The target is the bacterial response regulator PleD, shown here as what appears to be a single domain. Its site combines a largely nonpolar surface of strands and loops with a helix bearing several charged side chains.

Target sequence: MSGRKILIIDDEEKFCRAIKKALELKTDFQVLTATEGLEGVRLAKTQKPDVVLLDVMMPGMFGTDVAEKLSDDPATSSIPIIFVTAIIKQEEVEAKNYIAGGHSFIAKPVIIDDVIKKINEVL

The starting design is a 65-residue minibinder that meets this site with two helices: MTEEELEREVARLWNAQVAVVKKLFAALGEGSAKADDHFAEWMRLTRESRRVRDELARVIRRNYQ

Here is the predicted structure of the unmutated complex.
Amino acid sequence: MSGRKILIIDDEEKFCRAIKKALELKTDFQVLTATEGLEGVRLAKTQKPDVVLLDVMMPGMFGTDVAEKLSDDPATSSIPIIFVTAIIKQEEVEAKNYIAGGHSFIAKPVIIDDVIKKINEVL
Amino acid sequence: MTEEELEREVARLWNAQVAVVKKLFAALGEGSAKADDHFAEWMRLTRESRRVRDELARVIRRNYQ
Repeated sequence: MSGRKILIIDDEEKFCRAIKKALELKTDFQVLTATEGLEGVRLAKTQKPDVVLLDVMMPGMFGTDVAEKLSDDPATSSIPIIFVTAIIKQEEVEAKNYIAGGHSFIAKPVIIDDVIKKINEVL
Repeated sequence: MTEEELEREVARLWNAQVAVVKKLFAALGEGSAKADDHFAEWMRLTRESRRVRDELARVIRRNYQ
């Protein structure tokens, strides 16, 4: 899947930079980042990423605000969304796949190989 | 609704969303089928919150024009 475009929407700038760097070292993905939900929606509309990694909770906004906006617009409604959350610690839970409402969830701190695997599964 | 009433409703909906998100992630950790129900409720609360936040923005504009 050469040249796939991944958009990360997460208010933690250092997290965005770390994941972008790690993905770009291990893949040929083109990685875009947004640290605000509405900027993320605008980038999804203009850049048409193949996958969105979406923080569950940002200041003043849940990830579902972004998810709803993306699903309401035909230009972005088909883009798979993977939620990323600090609320569930992955090492404390042995479940392999966190899925709800047709969306996958990944716990922070992330393991980059799990992120890559999940991206490839939703493409 | 007044500006103050709408602000209180936004806060209430935020707290309700926090509560349902905690239930969702507990259900995901357990592998419970209830996770789908909690996600649906989270989306419902999100839509309600957006409607209230939009009305609040309209009221603020009227009050300061």

All structures and outcomes below are model predictions, untested by experiment. Each step makes one or two replacements in the template, meaning the best design so far, and is compared with it.

Is p.Gly29Glu, in the binder's first helix, enhancing, neutral or detrimental for affinity? Neutral, by prediction. Glycine has no steady target contact, while glutamate rests against the target's Ile88. A charged side chain may gain little from a nonpolar neighbour, and the template stays.

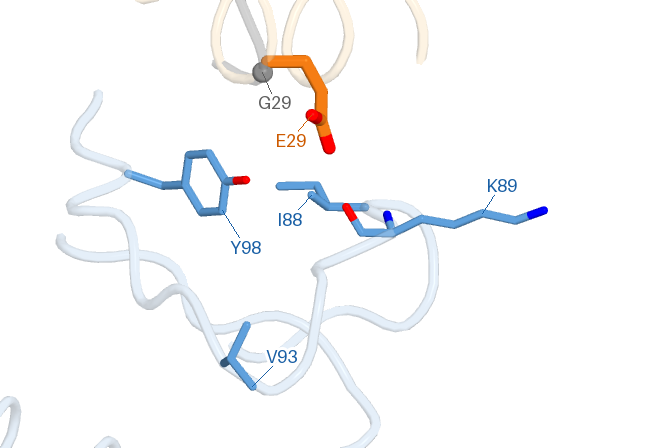
The p.Gly29Glu replacement near target Ile88 and Tyr98, with the old side chain gray, the new one orange and target residues blue. Each close-up shows one of several predicted models, with close polar atoms joined by dashes; the text goes by what most predictions agree on, which may be fewer bonds.

If we introduce p.Phe25Ala in the first helix, does binding go down? No, it is predicted to go up. Phenylalanine touches the target's Val56, Thr85, Ile87, Ile88 and Phe105, whereas alanine keeps only Ile87, and binder Trp14 also loses target Met57. The lost contacts do not explain the gain, though the ring may be crowding this spot. This variant becomes the template.

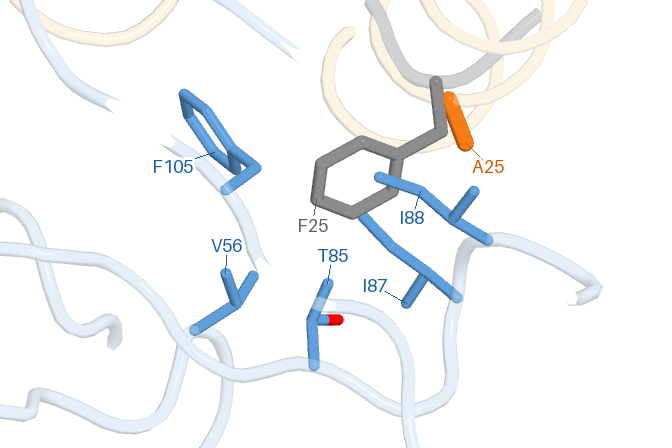
Binder p.Phe25Ala with target Val56, Thr85, Ile87, Ile88 and Phe105.

Does p.Leu28Phe, also in the first helix, improve binding? No, modelled binding is about the same. Leucine lies against the target's Ile88, Tyr98, Ile99 and Phe105. Phenylalanine keeps these and adds Ala100, so the nonpolar patch seems to accept either side chain. The template keeps leucine.

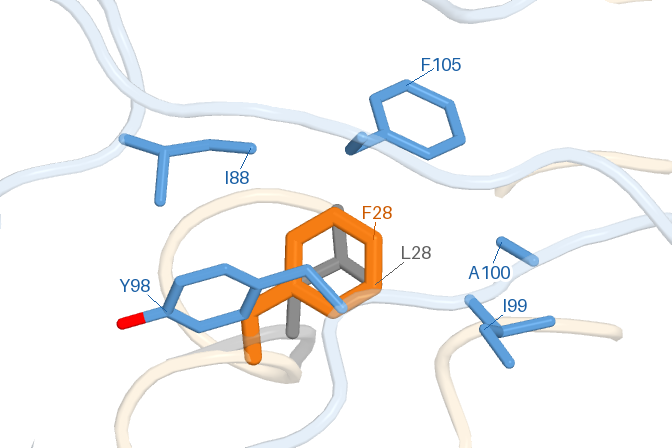
Binder p.Leu28Phe with target Ile88, Tyr98, Ile99, Ala100 and Phe105.

Does binding get worse or better with p.Ala25Val? Worse, the prediction says. Valine retains alanine's contact with target Ile87 and adds Ile88. Since both valine and phenylalanine fare worse than alanine, space is probably tight here; valine's branching also suits a helix less well. Alanine stays.

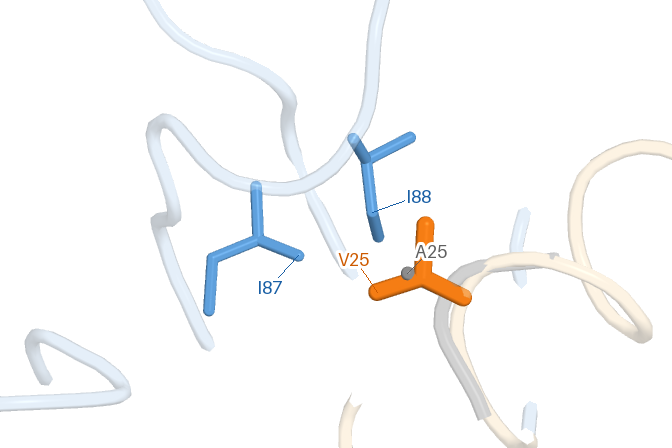
Binder p.Ala25Val beside target Ile87 and Ile88.

Is a version with both p.Ala25Val and p.Arg50Asn a better binder than the template? No, it is predicted to be poorer. Valine again adds target Ile88. In the second helix, Arg50 forms salt bridges with the target's Glu68 and Asp72, close to the like-charged Lys69; asparagine trades these for a hydrogen bond to Asp65. Binder Arg53 loses its salt bridge to Asp65, and binder Leu28 loses Ile88. Valine is unfavourable alone, so asparagine's share is unclear. Neither is kept.

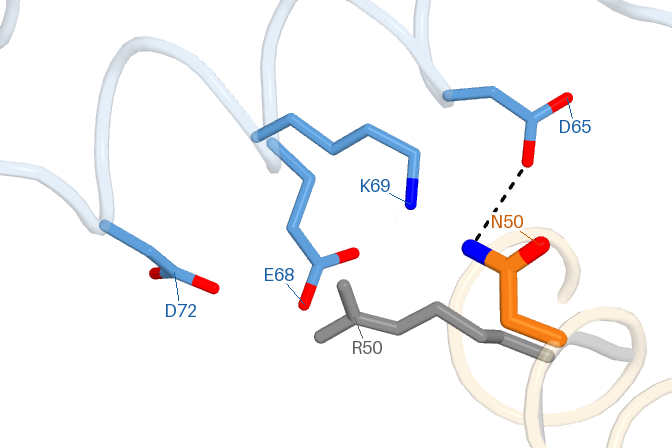
Binder p.Arg50Asn with target Asp65, Glu68, Lys69 and Asp72.

How should p.Leu28Arg be classified: enhancing, neutral or detrimental? Strongly detrimental to computed affinity. Arginine keeps target Tyr98 and forms a salt bridge with Glu92, while the backbone of binder Leu24 gains a hydrogen bond to Tyr98. However, leucine's contacts with Ile88, Ile99 and Phe105 disappear. The polar gains apparently cannot repay the lost nonpolar packing, and leucine stays.

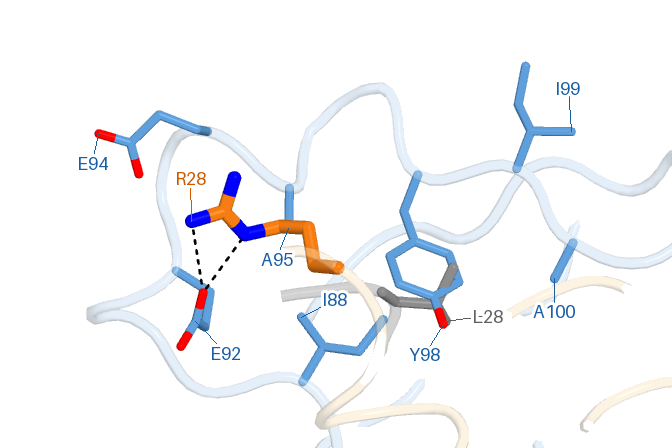
Binder p.Leu28Arg with target Ile88, Glu92, Tyr98 and Ile99.

With p.Leu28Trp, does binding go down? Yes, it is predicted to drop. Tryptophan still reaches the target's Ile88, Tyr98 and Phe105, but misses Ile99. Its double ring may be too large to settle where leucine and phenylalanine fit. The template is unchanged.

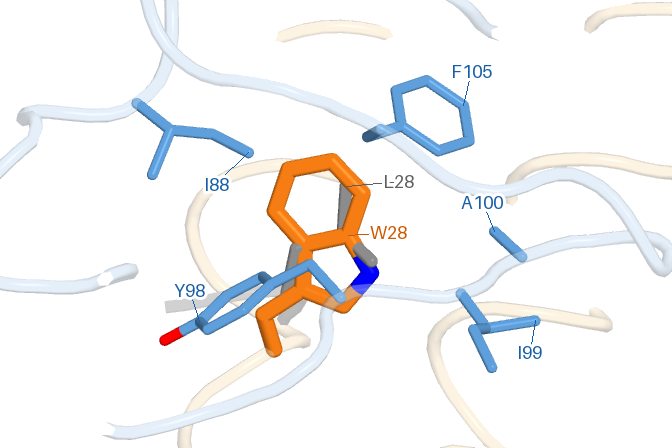
Binder p.Leu28Trp with target Ile88, Tyr98, Ile99 and Phe105.

Do p.Val18Glu and p.Ala35Leu together represent an improvement? No, a predicted regression. In the first helix, Val18 only grazes target Phe62, and glutamate leans on it more fully. In the second, position 35 stays at the fringe of target Ile99 and Ala100 with either side chain. A charge against an aromatic face could be costly, but the two effects cannot be separated. Neither is kept.

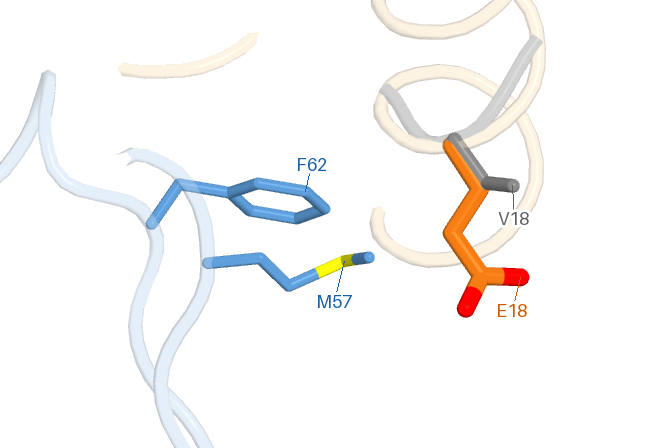
Binder p.Val18Glu near target Met57 and Phe62.

Does binding get worse or better with p.Gln17Glu plus p.Phe39Asp? Much worse, by prediction. In the template, first-helix Gln17 rests on target Phe62, and second-helix Phe39 nestles among the target's Phe83, Ala100, Gly101, His103 and Phe105. The variant cannot be placed reliably, so its contacts are unknown. Burying negative charge is a plausible cause, although this step cannot apportion it between the replacements. Both are dropped.

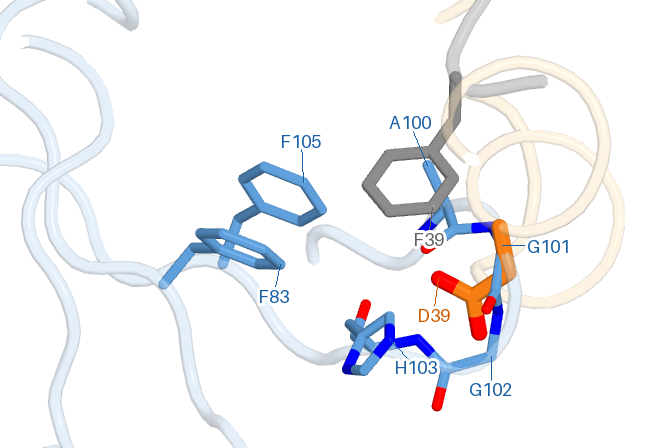
Binder p.Phe39Asp, laid onto the earlier design's pose, with target Phe83, Ala100, Gly101, His103 and Phe105.

Do p.Trp42Leu and p.Arg47His, both in the second helix, make a better binder than the template? Yes, a better one in the model. Tryptophan touches the target's Val56, Phe62 and Thr64 and hydrogen-bonds to Thr64; leucine only packs against Thr64. Histidine preserves arginine's contact with target Glu68 and adds a hydrogen bond to it, while binder Val21 gains target Met57. Reduced crowding, the new bond or both could be responsible. The pair enters the template.

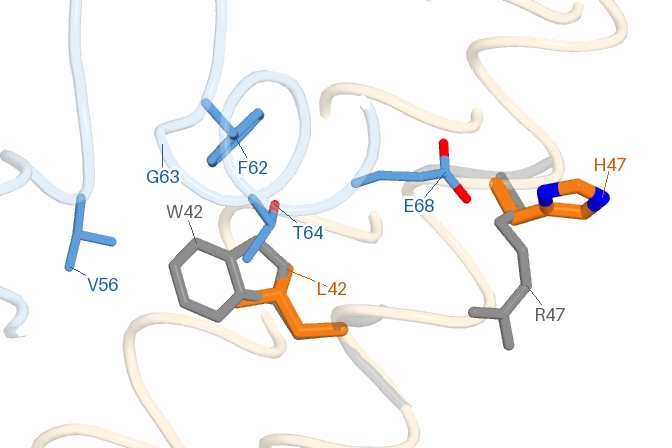
Binder p.Trp42Leu and p.Arg47His with target Val56, Phe62, Thr64 and Glu68.

Is p.Phe39Ser enhancing, neutral or detrimental? Strongly detrimental, as computed. Serine removes the ring that sits between target Phe83, His103 and Phe105, and no trustworthy binding arrangement emerges. This happens with a single uncharged replacement, suggesting that Phe39 is an anchor whose nonpolar bulk matters. It stays.

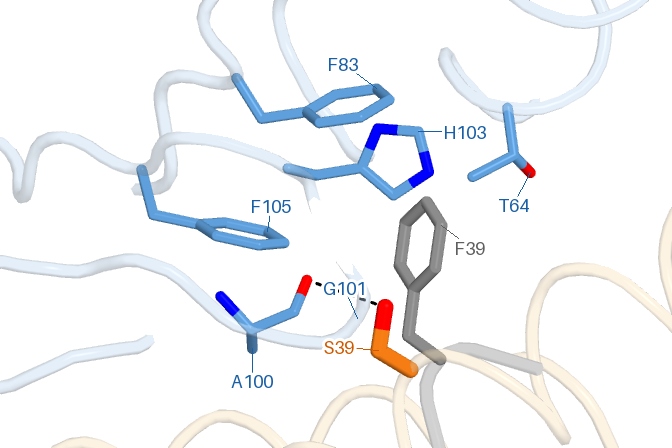
Binder p.Phe39Ser with target Phe83, Ala100, His103 and Phe105.

If we introduce p.Val21Tyr in the first helix, does binding fall? No, it is expected to rise. Tyrosine keeps valine's contacts with the target's Val56, Met57, Phe62 and Ile87, and also reaches Thr85, forming a hydrogen bond. Binder Trp14 regains target Met57, and binder Leu42 gains Phe62. A nonpolar ring with a polar tip seems well matched to this oily pocket with its threonine. Tyrosine joins the template.

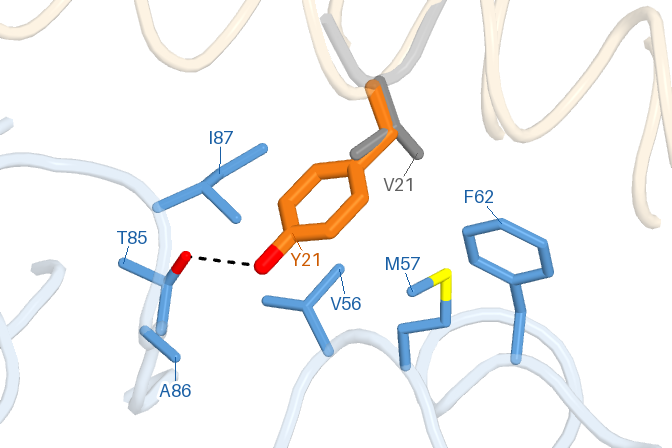
Binder p.Val21Tyr with target Val56, Met57, Phe62, Thr85 and Ile87.

Does p.Asp36Gln, in the second helix, improve binding? No, it is a modelled regression. Both side chains hydrogen-bond to the backbone of target Gly101. Elsewhere, binder Tyr21 and Ala25 lose target Ile87, and binder Leu28 loses Ile88. The longer side chain may maintain its bond at the price of shifting the binder. Aspartate stays.

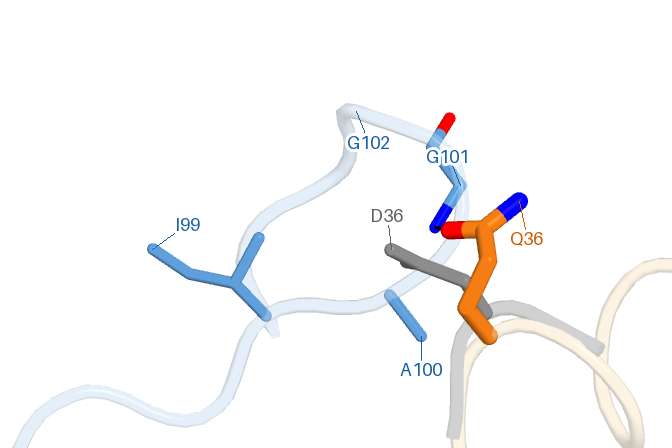
Binder p.Asp36Gln near target Ala100 and Gly101.

On the present template, does p.Leu28Arg make binding worse or better? Far worse, the model indicates. Arginine gives up all of leucine's nonpolar partners and merely touches target Glu92. The backbone of binder Leu24 again bonds to target Tyr98, while binder Tyr21 loses Ile87. The same result in a different background strengthens the inference that this position needs nonpolar packing. Leucine is retained.

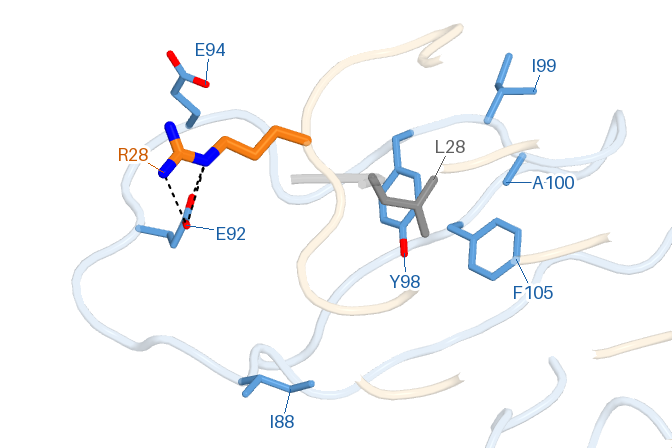
Binder p.Leu28Arg with target Ile88, Glu92, Tyr98, Ile99 and Phe105.

Is the p.Tyr21Glu version a better binder than the template? No, it is predicted to be much poorer. Glutamate keeps the hydrogen bond to target Thr85 and touches Met57 and Phe62, but loses Val56 and Ile87. Nearby contacts rearrange: binder Ala25 swaps Ile87 for a backbone hydrogen bond with Ile88, binder Leu28 moves from Ile88 to Ile87, and binder Glu30 reaches target Gln90. Binder Trp14 loses Met57. The Thr85 bond alone seems insufficient when a charge replaces the ring in this pocket. Tyrosine stays.

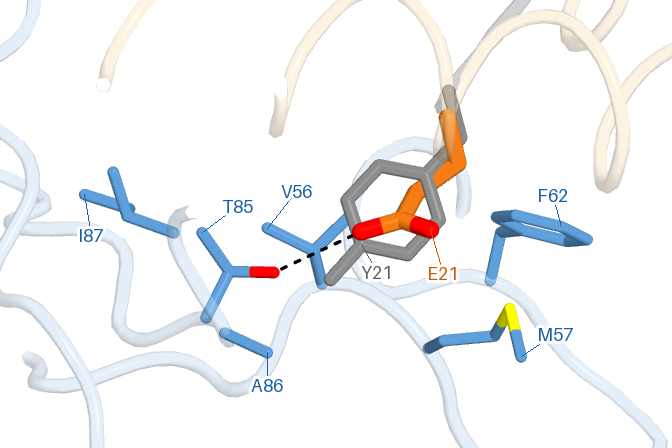
Binder p.Tyr21Glu with target Val56, Met57, Phe62, Thr85 and Ile87.

Would p.Arg50Ser be enhancing, neutral or detrimental? About neutral for predicted affinity. Serine gives up the salt bridges to target Glu68 and Asp72 and only skims Asp65, Glu68 and Lys69. Those bridges may be worth little because water competes for them and Lys69 repels arginine. The template keeps Arg50.

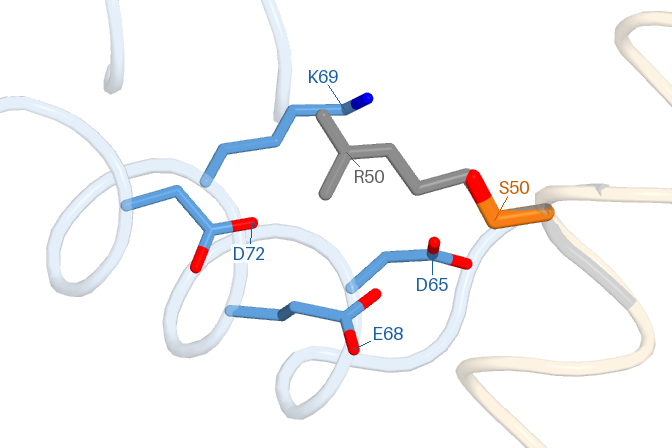
Binder p.Arg50Ser with target Asp65, Glu68, Lys69 and Asp72.

If we introduce p.Leu28Met with p.Arg50Tyr, does binding go down? Yes, computed binding drops sharply. Methionine keeps the target's Ile88, Tyr98 and Phe105 but exchanges Ile99 for Ala100. Tyrosine loses arginine's salt bridges and only brushes target Asp65 and Lys69. Serine loses those bridges without evident harm, so the contacts do not readily explain so large a fall, and neither replacement is isolated. Both are dropped.

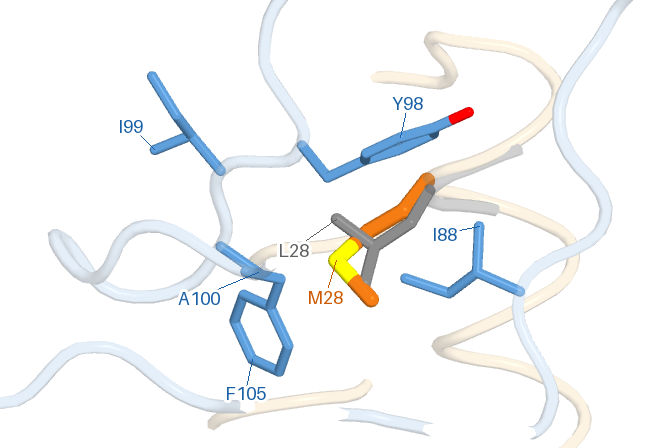
Binder p.Leu28Met with target Ile88, Tyr98, Ile99, Ala100 and Phe105.

The best design overall carries p.Val21Tyr, p.Phe25Ala, p.Trp42Leu and p.Arg47His. It is predicted to bind far better than the starting design, with a confidently modelled interface.

Final sequence: MTEEELEREVARLWNAQVAVYKKLAAALGEGSAKADDHFAELMRLTHESRRVRDELARVIRRNYQ

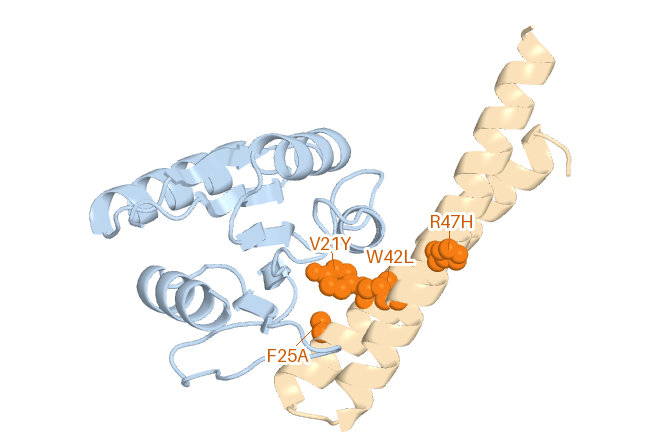
The whole final complex, with the target pale blue, the binder pale orange and side chains that differ from the start as orange spheres.

Against PleD, the predictions favor nonpolar side chains sized to their pockets. Binder position 39 calls for phenylalanine against target Phe83, His103 and Phe105. Position 21 does best with tyrosine, covering target Val56, Met57, Phe62 and Ile87 while bonding to Thr85. Position 28 takes leucine or phenylalanine against target Ile88, Tyr98, Ile99 and Phe105, and position 25 prefers little alanine beside Ile87.

On the binder's second helix, the predictions favor aspartate over glutamine at 36, facing the backbone of target Gly101, and Leu42 with His47 as a pair facing target Thr64 and Glu68. The salt bridges of binder Arg50 appear dispensable. Binder Trp14, Met43, Thr46 and Arg53 also contact the target, but their preferences are untested. The choices to avoid, by these predictions, are glutamate at 21, valine or phenylalanine at 25, arginine or tryptophan at 28, and a small polar side chain at 39.